# Mutational analysis of a nanobody designed against Mobile mystery protein B

The target was Mobile mystery protein B from Actinomycetota, possibly a single domain of it: MHDADLGEEPPGATPLEDEELEGLKPAWIATRGDLNEAEFDNILAAQQAWDRRRLNMARLLDDKTIRDLHRDMFGEVWDWAGTYRRTEKNIGIDPIRISVAVHDLVEDAKYWFDTDDPLAFDNAAVKFHHKLVSVHPFPNGNGRHAREMTDLLLRAVSRPPFTWGGGANLGSDNAVRNTYIRALREADFGDYATLNEFVRS

The starting binder was a nanobody (VHH): QVQLVEYGGGSVQAGGYLRLSCVASGSTSSIDVTGWYRQAPGKERELVASITSSGITFYADSVKGRFTISRDNAKNTVYLQMNSLKPEDTAVYYCAARVIRGGFRNYWGQGTQVTVSS

Computed backbone of the complex, before any changes:
Amino acid sequence: MHDADLGEEPPGATPLEDEELEGLKPAWIATRGDLNEAEFDNILAAQQAWDRRRLNMARLLDDKTIRDLHRDMFGEVWDWAGTYRRTEKNIGIDPIRISVAVHDLVEDAKYWFDTDDPLAFDNAAVKFHHKLVSVHPFPNGNGRHAREMTDLLLRAVSRPPFTWGGGANLGSDNAVRNTYIRALREADFGDYATLNEFVRS
Amino acid sequence: QVQLVEYGGGSVQAGGYLRLSCVASGSTSSIDVTGWYRQAPGKERELVASITSSGITFYADSVKGRFTISRDNAKNTVYLQMNSLKPEDTAVYYCAARVIRGGFRNYWGQGTQVTVSS
């Protein structure tokens, strides 16, 4: 096990349980850098595959699609990819409630996205992103997964994807990540102003 | 329904300390995150610190290392320990809570004044 190399997370990251760390698939991963590279490659491949699929809003706003995207983004690296967590985490809701919470979120989002106003659509996408991250459905990868889900929803209506702070690595400690984390914490209390600006900055 | 009441505000000299309390009542078992905001005269309200029901904390850069947020679940109370106070910490401090029931709902206290003299 690579606890010393894999267990250290940047501030605000969600640590994995030992059983979840044991789900690491590739034997060559020895360091945090190795893990980041493997996840990056997996996510890139998933982005390309899902871009070719061209799913519409109705298919995207579905709990199976949410799980399938996570499986495709992380399934080369983690054996638990695409499976809702069964563990209590430092953030997120009680695991037993995740399935219902995701279902309710996607049903509510259908009403939020029922608009022709581009700004209202962007604001709904930000709200969807923040609430999905708040549910925290998976053992890890929830931020990257929720950003990808959000960008797929934007693509489904031919809107440009969010820039998420200009493409900075939001998984490592830097000023852009700190802005993103602060924006999420403000959104926790219904203040979306910073997050709304961040996503196209 | 959730009601939030702040306690512990007051006046202190620079370098001093205060401890704010936010007492929650009503349907408190559904509170997911509690935070402290502050608003100085002529300024926008800013998030100072927050704490999740599981104990994960966030601090604004301006207060890191000086302020500590904590919770006592048995008392439905969240504390903000404010050390090494500066005049720029002068503000009305508000408690806020998010409830995760059938959607996300936010509740706010009425605020408590903190004044830090030079």

The site comprised the target's helical residues K131, S134 and R182 to F189, together with a loop around N90. Binder V33, Y37, L47, S50, A96 and N106 surrounded target F189. CDR2 met the loop, while in CDR3, R98 formed a salt bridge with target D188 and F104 lay against target K131 and S134.

All structures were generated by a model, and effects on binding were predicted from them rather than measured. Numbering is sequential along each chain and follows no antibody scheme. Each mutant was made from and compared with the reference, the best design up to that point.

## Mutant 1

S54→R, I56→D and F58→N together ranked far worse than the starting design. In its CDR2, S54 had hydrogen-bonded to the backbone of target N90, I56 had rested against that residue, and F58 had covered target R182 and R185. The mutant could not be placed reliably, so any cost of trading hydrophobic packing for polar groups remained an inference.

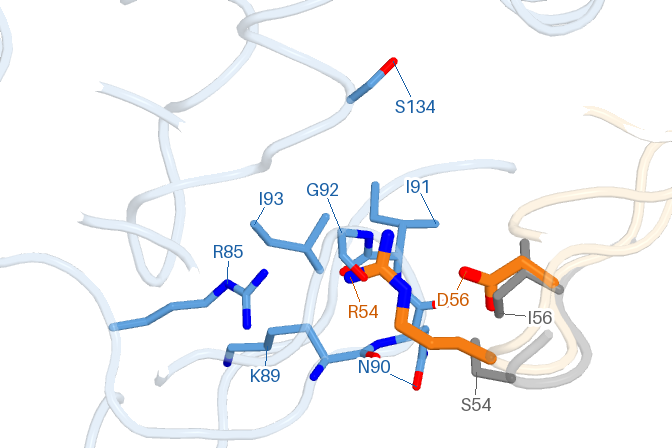
S54→R and I56→D are overlaid on the earlier pose, with old side chains in gray, new ones in orange and target residues, including K89 and N90, in blue. Here and below, any dashes link polar atoms that lie close in one sampled model; some don't hold up in repeat predictions, and the text doesn't count them.

## Mutant 2

The combination of S54→I, A97→I and N106→G was predicted to diminish binding greatly. Binder A97 had only grazed target F189, whereas N106 had packed against it and hydrogen-bonded to its backbone. No dependable pose emerged, perhaps because the asparagine side chain and the S54 hydroxyl were both gone.

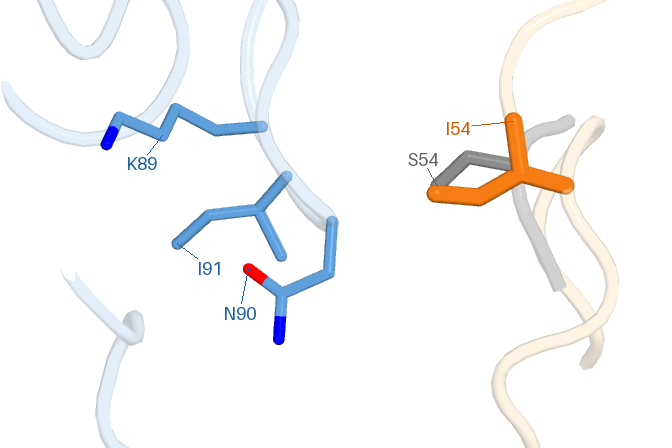
S54→I is shown beside target K89, N90 and I91.

## Mutant 3

With G35→R, S54→M, F58→Y and F104→I, the nanobody was far less likely to bind, by the model. Its position on the target was uncertain. Binder G35 had bordered target F189, where a long, charged arginine may not have fitted, although the other mutations also altered contacting residues.

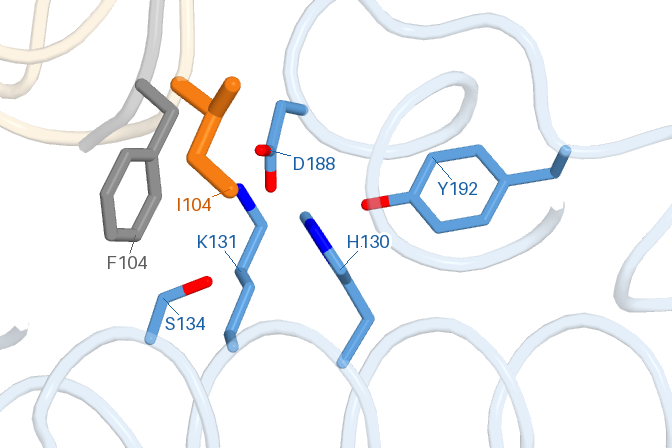
F104→I is superimposed on the earlier pose near target K131, S134 and D188.

## Mutant 4

Predicted affinity decreased sharply with V33→I, S54→P and A97→G, and the model found no convincing arrangement. Isoleucine enlarged a CDR1 side chain that already touched target F189, while proline and glycine could have changed the backbone preferences of CDR2 and CDR3. These possibilities could not be separated.

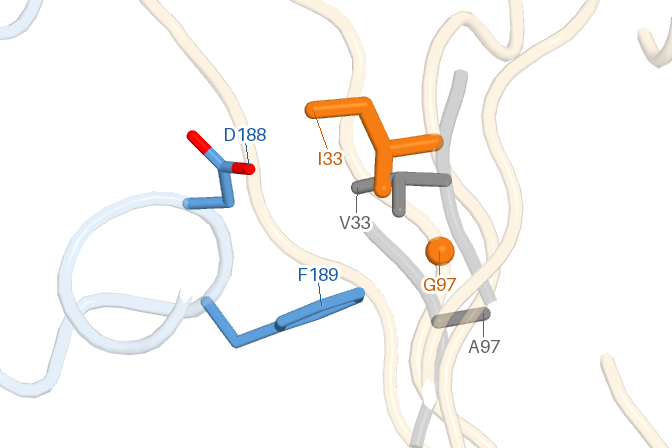
V33→I and A97→G appear with target D188 and F189.

## Mutant 5

The mutant carrying T34→E, I56→G, R101→L and F104→Q ranked better and became the reference. Where binder F104 had simply packed, Q104 hydrogen-bonded to target K131 and the backbones of A187 and D188, suggesting that an amide suited this polar patch. Binder L101 reached target R97 and A101, whereas the arginine had made no lasting contact.

G56 gave up most of the packing against target N90, but binder T52, S54 and N106 gained hydrogen bonds to the target backbone at N90, K89 and D188, respectively. Binder position 34 remained peripheral. No single mutation could be credited.

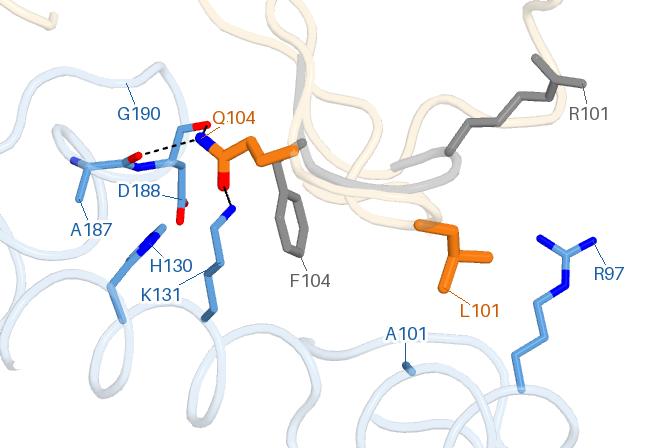
F104→Q and R101→L are drawn among target R97, A101, K131, A187 and D188.

## Mutant 6

Introducing S54→A, I100→G and N106→Q greatly decreased predicted affinity. Binder S54 and N106 had bonded to the backbones of target K89 and D188, while I100 had made only glancing contacts. Removing the hydroxyl and lengthening the amide might have broken those bonds, but there was no reliable pose to confirm it.

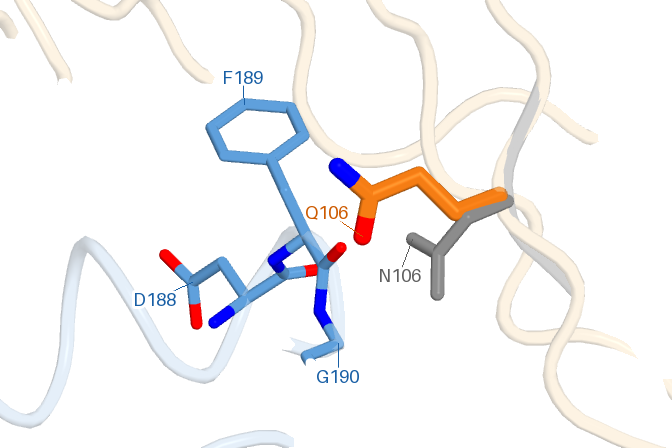
N106→Q is overlaid on the earlier pose beside target D188, F189 and G190.

## Mutant 7

E34→F, A96→V and Q104→R ranked far worse. The hydrogen bonds of binder Q104 gave way to a positive charge near target K131, a probable source of repulsion. Binder positions 34 and 96 met target F189 much as before. Although binder R98 and N106 gained contacts around target D188 and F189, R98 lost its bond to target S134, and T52 and S54 lost theirs to the target loop.

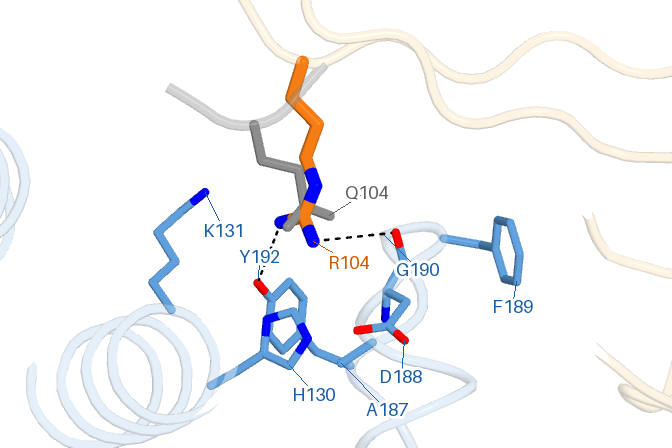
Q104→R is shown with target K131, A187 and D188.

## Mutant 8

T28→V and S54→G were predicted to boost binding, and both were carried forward. Binder position 28 made no persistent contact before or after, and G54 only brushed target K89 and N90, giving up the serine's hydrogen bond. These contacts did not explain the gain. Glycine may have let CDR2 settle differently, since binder G56 shared a backbone hydrogen bond with target N90 in the new reference.

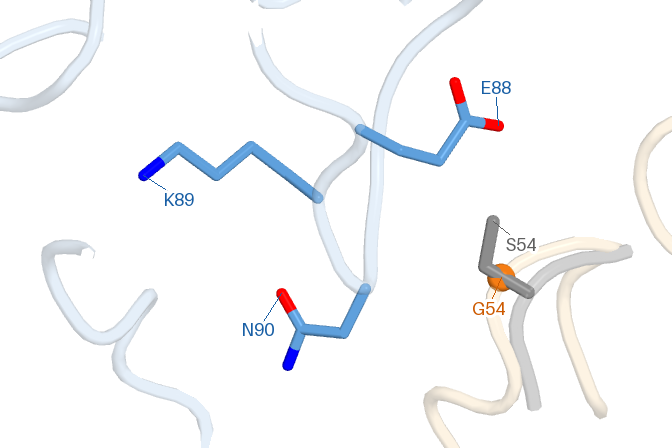
S54→G appears next to target E88, K89 and N90.

## Mutant 9

By the model, G35→V, G54→M, G56→R and A96→G made binding far less likely. Large side chains replaced the CDR2 glycines facing target N90, and bulk near target F189 moved from binder position 96 to 35. Crowding was plausible, though the mutant's placement was too uncertain to show it.

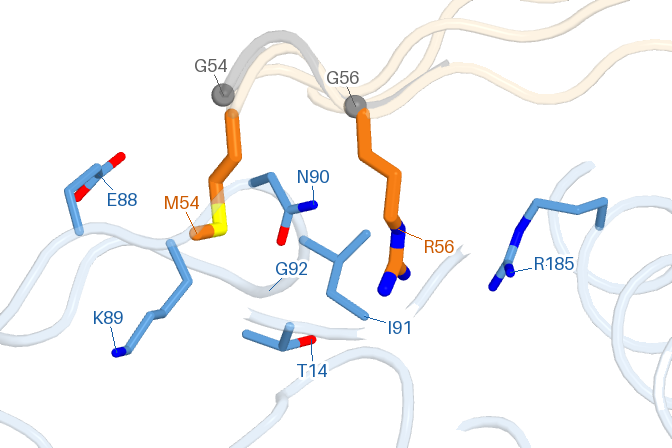
G56→R and G54→M are laid onto the earlier pose near target E88, K89 and N90.

## Mutant 10

A large decrease in predicted affinity followed V33→I, A97→W and N106→Y. Binder Y106 lay against target F189 and G190 but lacked the asparagine's bond to the D188 backbone. Binder I33 added contact with target D188, and W97 stayed marginal. The pose shifted, possibly to accommodate the bulk, and binder R98, L101 and Q104 lost interactions with target S134, R97 and K131, respectively.

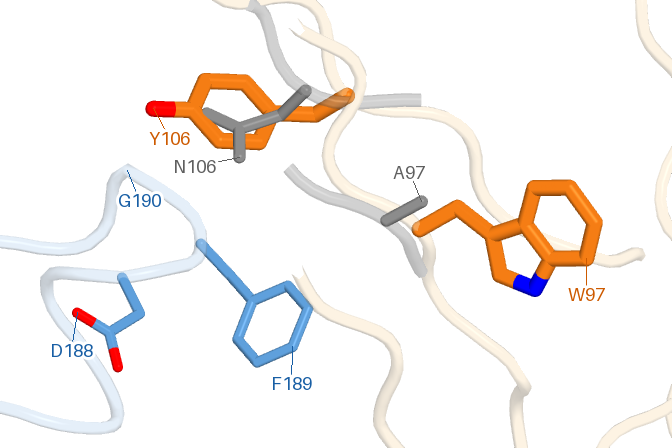
N106→Y and A97→W are drawn beside target D188, F189 and G190.

## Mutant 11

Together, G54→W, L101→E and N106→H were predicted to diminish binding severely. Binder W54 gained packing against target E88 and N90, and H106 added a bond to the backbone of target G190. However, binder E101 lost the leucine's contact with target R97, and Q104 lost its hydrogen bonds to target K131, A187 and D188. The losses apparently outweighed the gains.

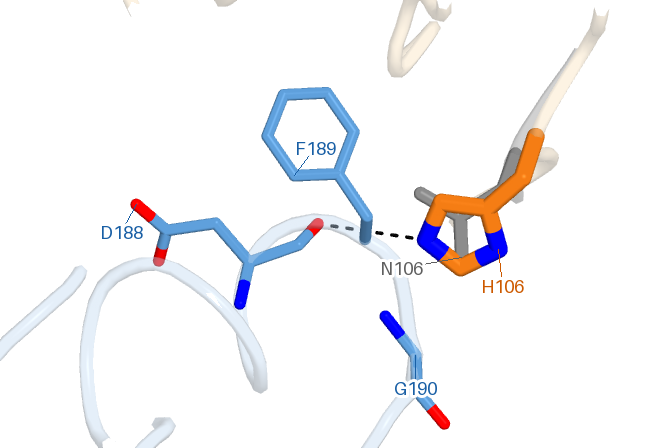
N106→H is shown against target D188, F189 and G190.

## Mutant 12

The set G55→R, G56→L, R98→I and I100→Y ranked far worse and yielded no trustworthy pose. It added bulk where CDR2 approached target N90, and removed the arginine that had bonded to target S134 and D188. Which change mattered was unresolved.

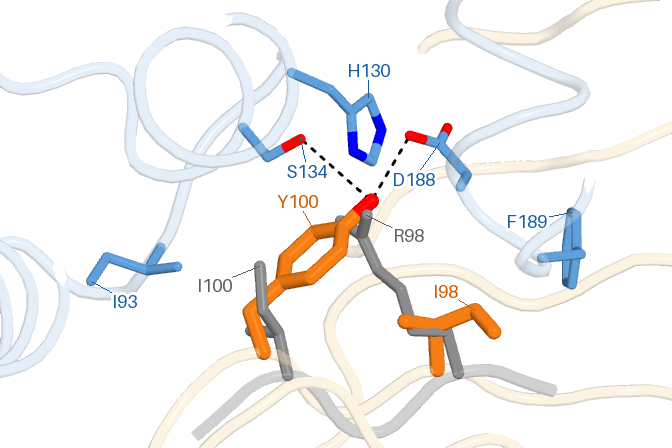
R98→I and I100→Y appear among target I93, S134, D188 and F189.

## Mutant 13

E34→V with R98→Y left the nanobody much less likely to bind, according to the model. Binder E34 had scarcely reached target F189, while R98 had paired with target D188. A rigid aromatic ring may have fitted poorly in the arginine's place, but the new contacts could not be established.

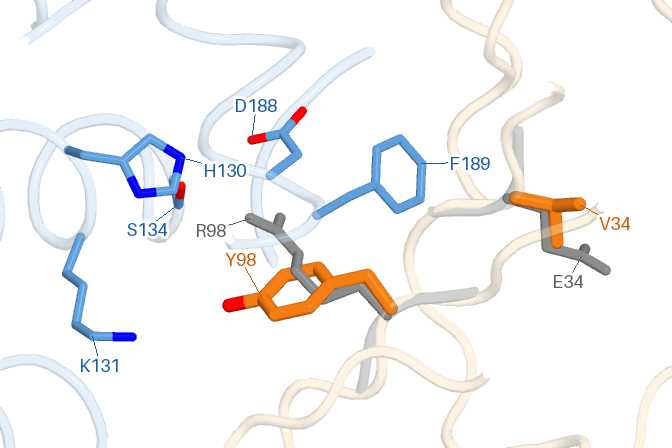
R98→Y and E34→V are superimposed on the earlier pose near target S134, D188 and F189.

## Mutant 14

Predicted affinity increased with D32→N, T57→E and R98→A, and this mutant became the reference. Binder A98 gave up the salt bridge to target D188 and the hydrogen bond to S134, resting against F189 instead. Binder V33 and I100 now packed against target D188, and the I100 backbone bonded to target K131.

Binder L101 lost contact with target R97, and N106 lost its bond to the target D188 backbone. Binder N32 only skimmed target I93, and E57 stayed out of contact. Alanine may have let its neighbours close in, although its effect was not isolated.

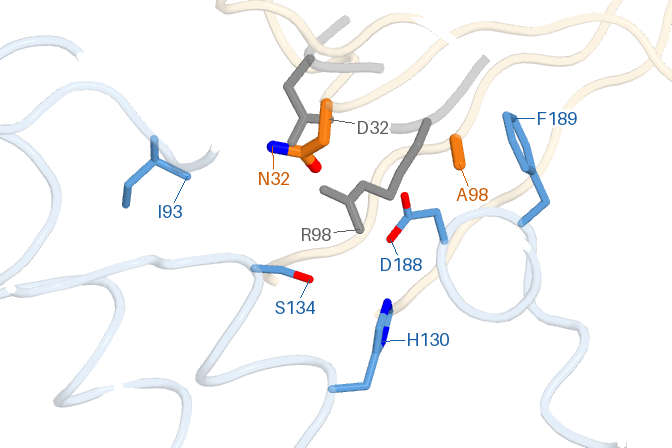
R98→A and D32→N are drawn with target I93, S134, D188 and F189.

## Mutant 15

V33→L and G56→I ranked worse. Binder L33 touched target D188 and F189 just as valine had, while I56 replaced the glycine's backbone hydrogen bond to target N90 with side-chain packing. That exchange was the more evident explanation, though a cost from the larger leucine could not be excluded.

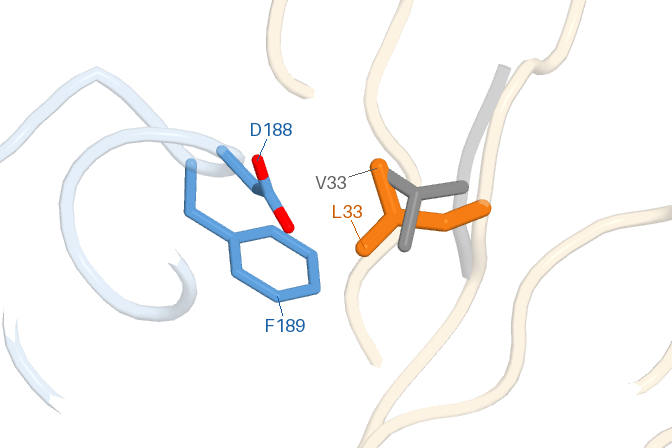
V33→L is shown beside target D188 and F189.

## Mutant 16

Restoring the starting residues through L101→R and Q104→F was predicted to diminish binding greatly. In the reference, L101 had lain against target I93 and V135, and Q104 had bonded to target K131 and D188. The mutant adopted a different pose, with R101 forming a salt bridge to target D18 and F104 resting on target I29 to R32 and L35. This suggested that leucine, glutamine or both helped hold CDR3 at the original site.

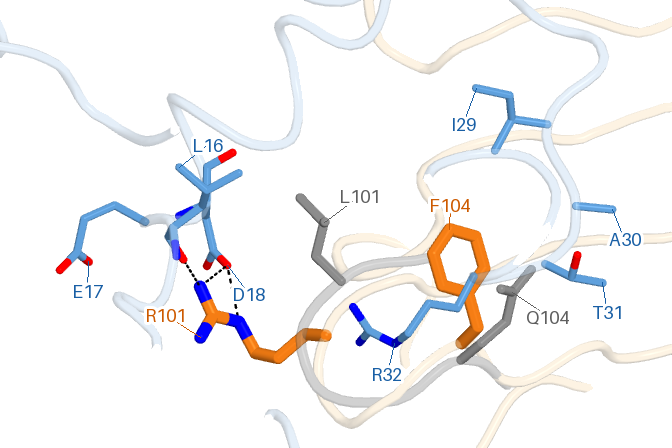
Q104→F and L101→R appear near target L16, D18 and I29 to R32, with the old binder laid onto the new pose.

## Mutant 17

S50→G and G56→T decreased predicted affinity, so the reference was retained. Binder G50 lost the serine's contact with target F189, and F58 no longer packed against target I181 and R182. Binder T56 hydrogen-bonded to both the backbone and side chain of target N90, and L101 gained contact with target K131, but these seemingly did not make up for the lost packing.

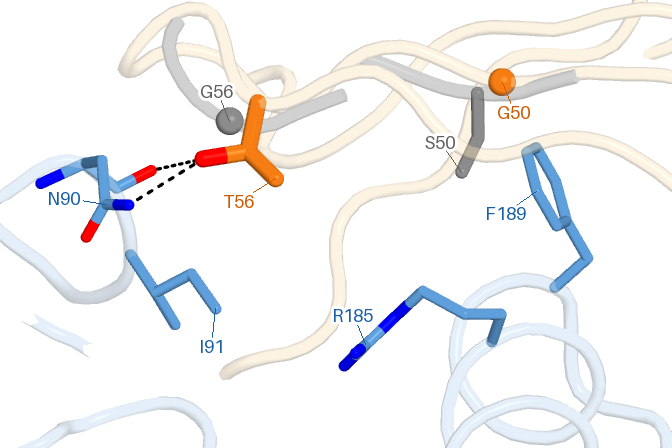
G56→T and S50→G are drawn with target N90, I91, R185 and F189.

## The resulting design and the target's preferences

Mutant 14 was the best design overall and ranked far better than the start: QVQLVEYGGGSVQAGGYLRLSCVASGSVSSINVEGWYRQAPGKERELVASITSGGGEFYADSVKGRFTISRDNAKNTVYLQMNSLKPEDTAVYYCAAAVILGGQRNYWGQGTQVTVSS

It carried T28→V, D32→N, T34→E, S54→G, I56→G, T57→E, R98→A, R101→L and F104→Q, and its interface was predicted with confidence.

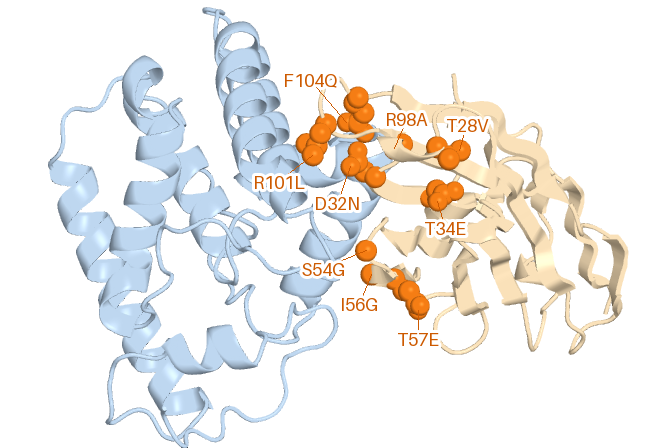
The whole final complex is shown with the target in pale blue, the binder in pale orange and side chains that differ from the start as orange spheres.

Because mutations always came in groups, the preferences at individual positions were inferred. The predictions favored a close enclosure of target F189 by binder V33, Y37, L47, S50, A96, A98 and N106, with the aromatic F58 against target I181, R182 and R185. Compact side chains suited positions 33, 96 and 98, and the salt bridge from position 98 was dispensable. Every mutant that replaced N106, whose short amide combined packing with hydrogen bonding, ranked far worse.

Elsewhere in CDR3, the predictions favored a neutral hydrogen-bonding glutamine at 104, facing target K131 and the D188 backbone, and aliphatic residues at 100 and 101 against target D188, I93 and V135. In CDR2 they favored glycine at 54 and 56, with T52 and the G56 backbone bonding to the backbone of target N90. They disfavored designs with bulky residues in that turn, a positive charge at binder position 104, a charged residue at 101, or changes that crowded or stripped the enclosure around target F189.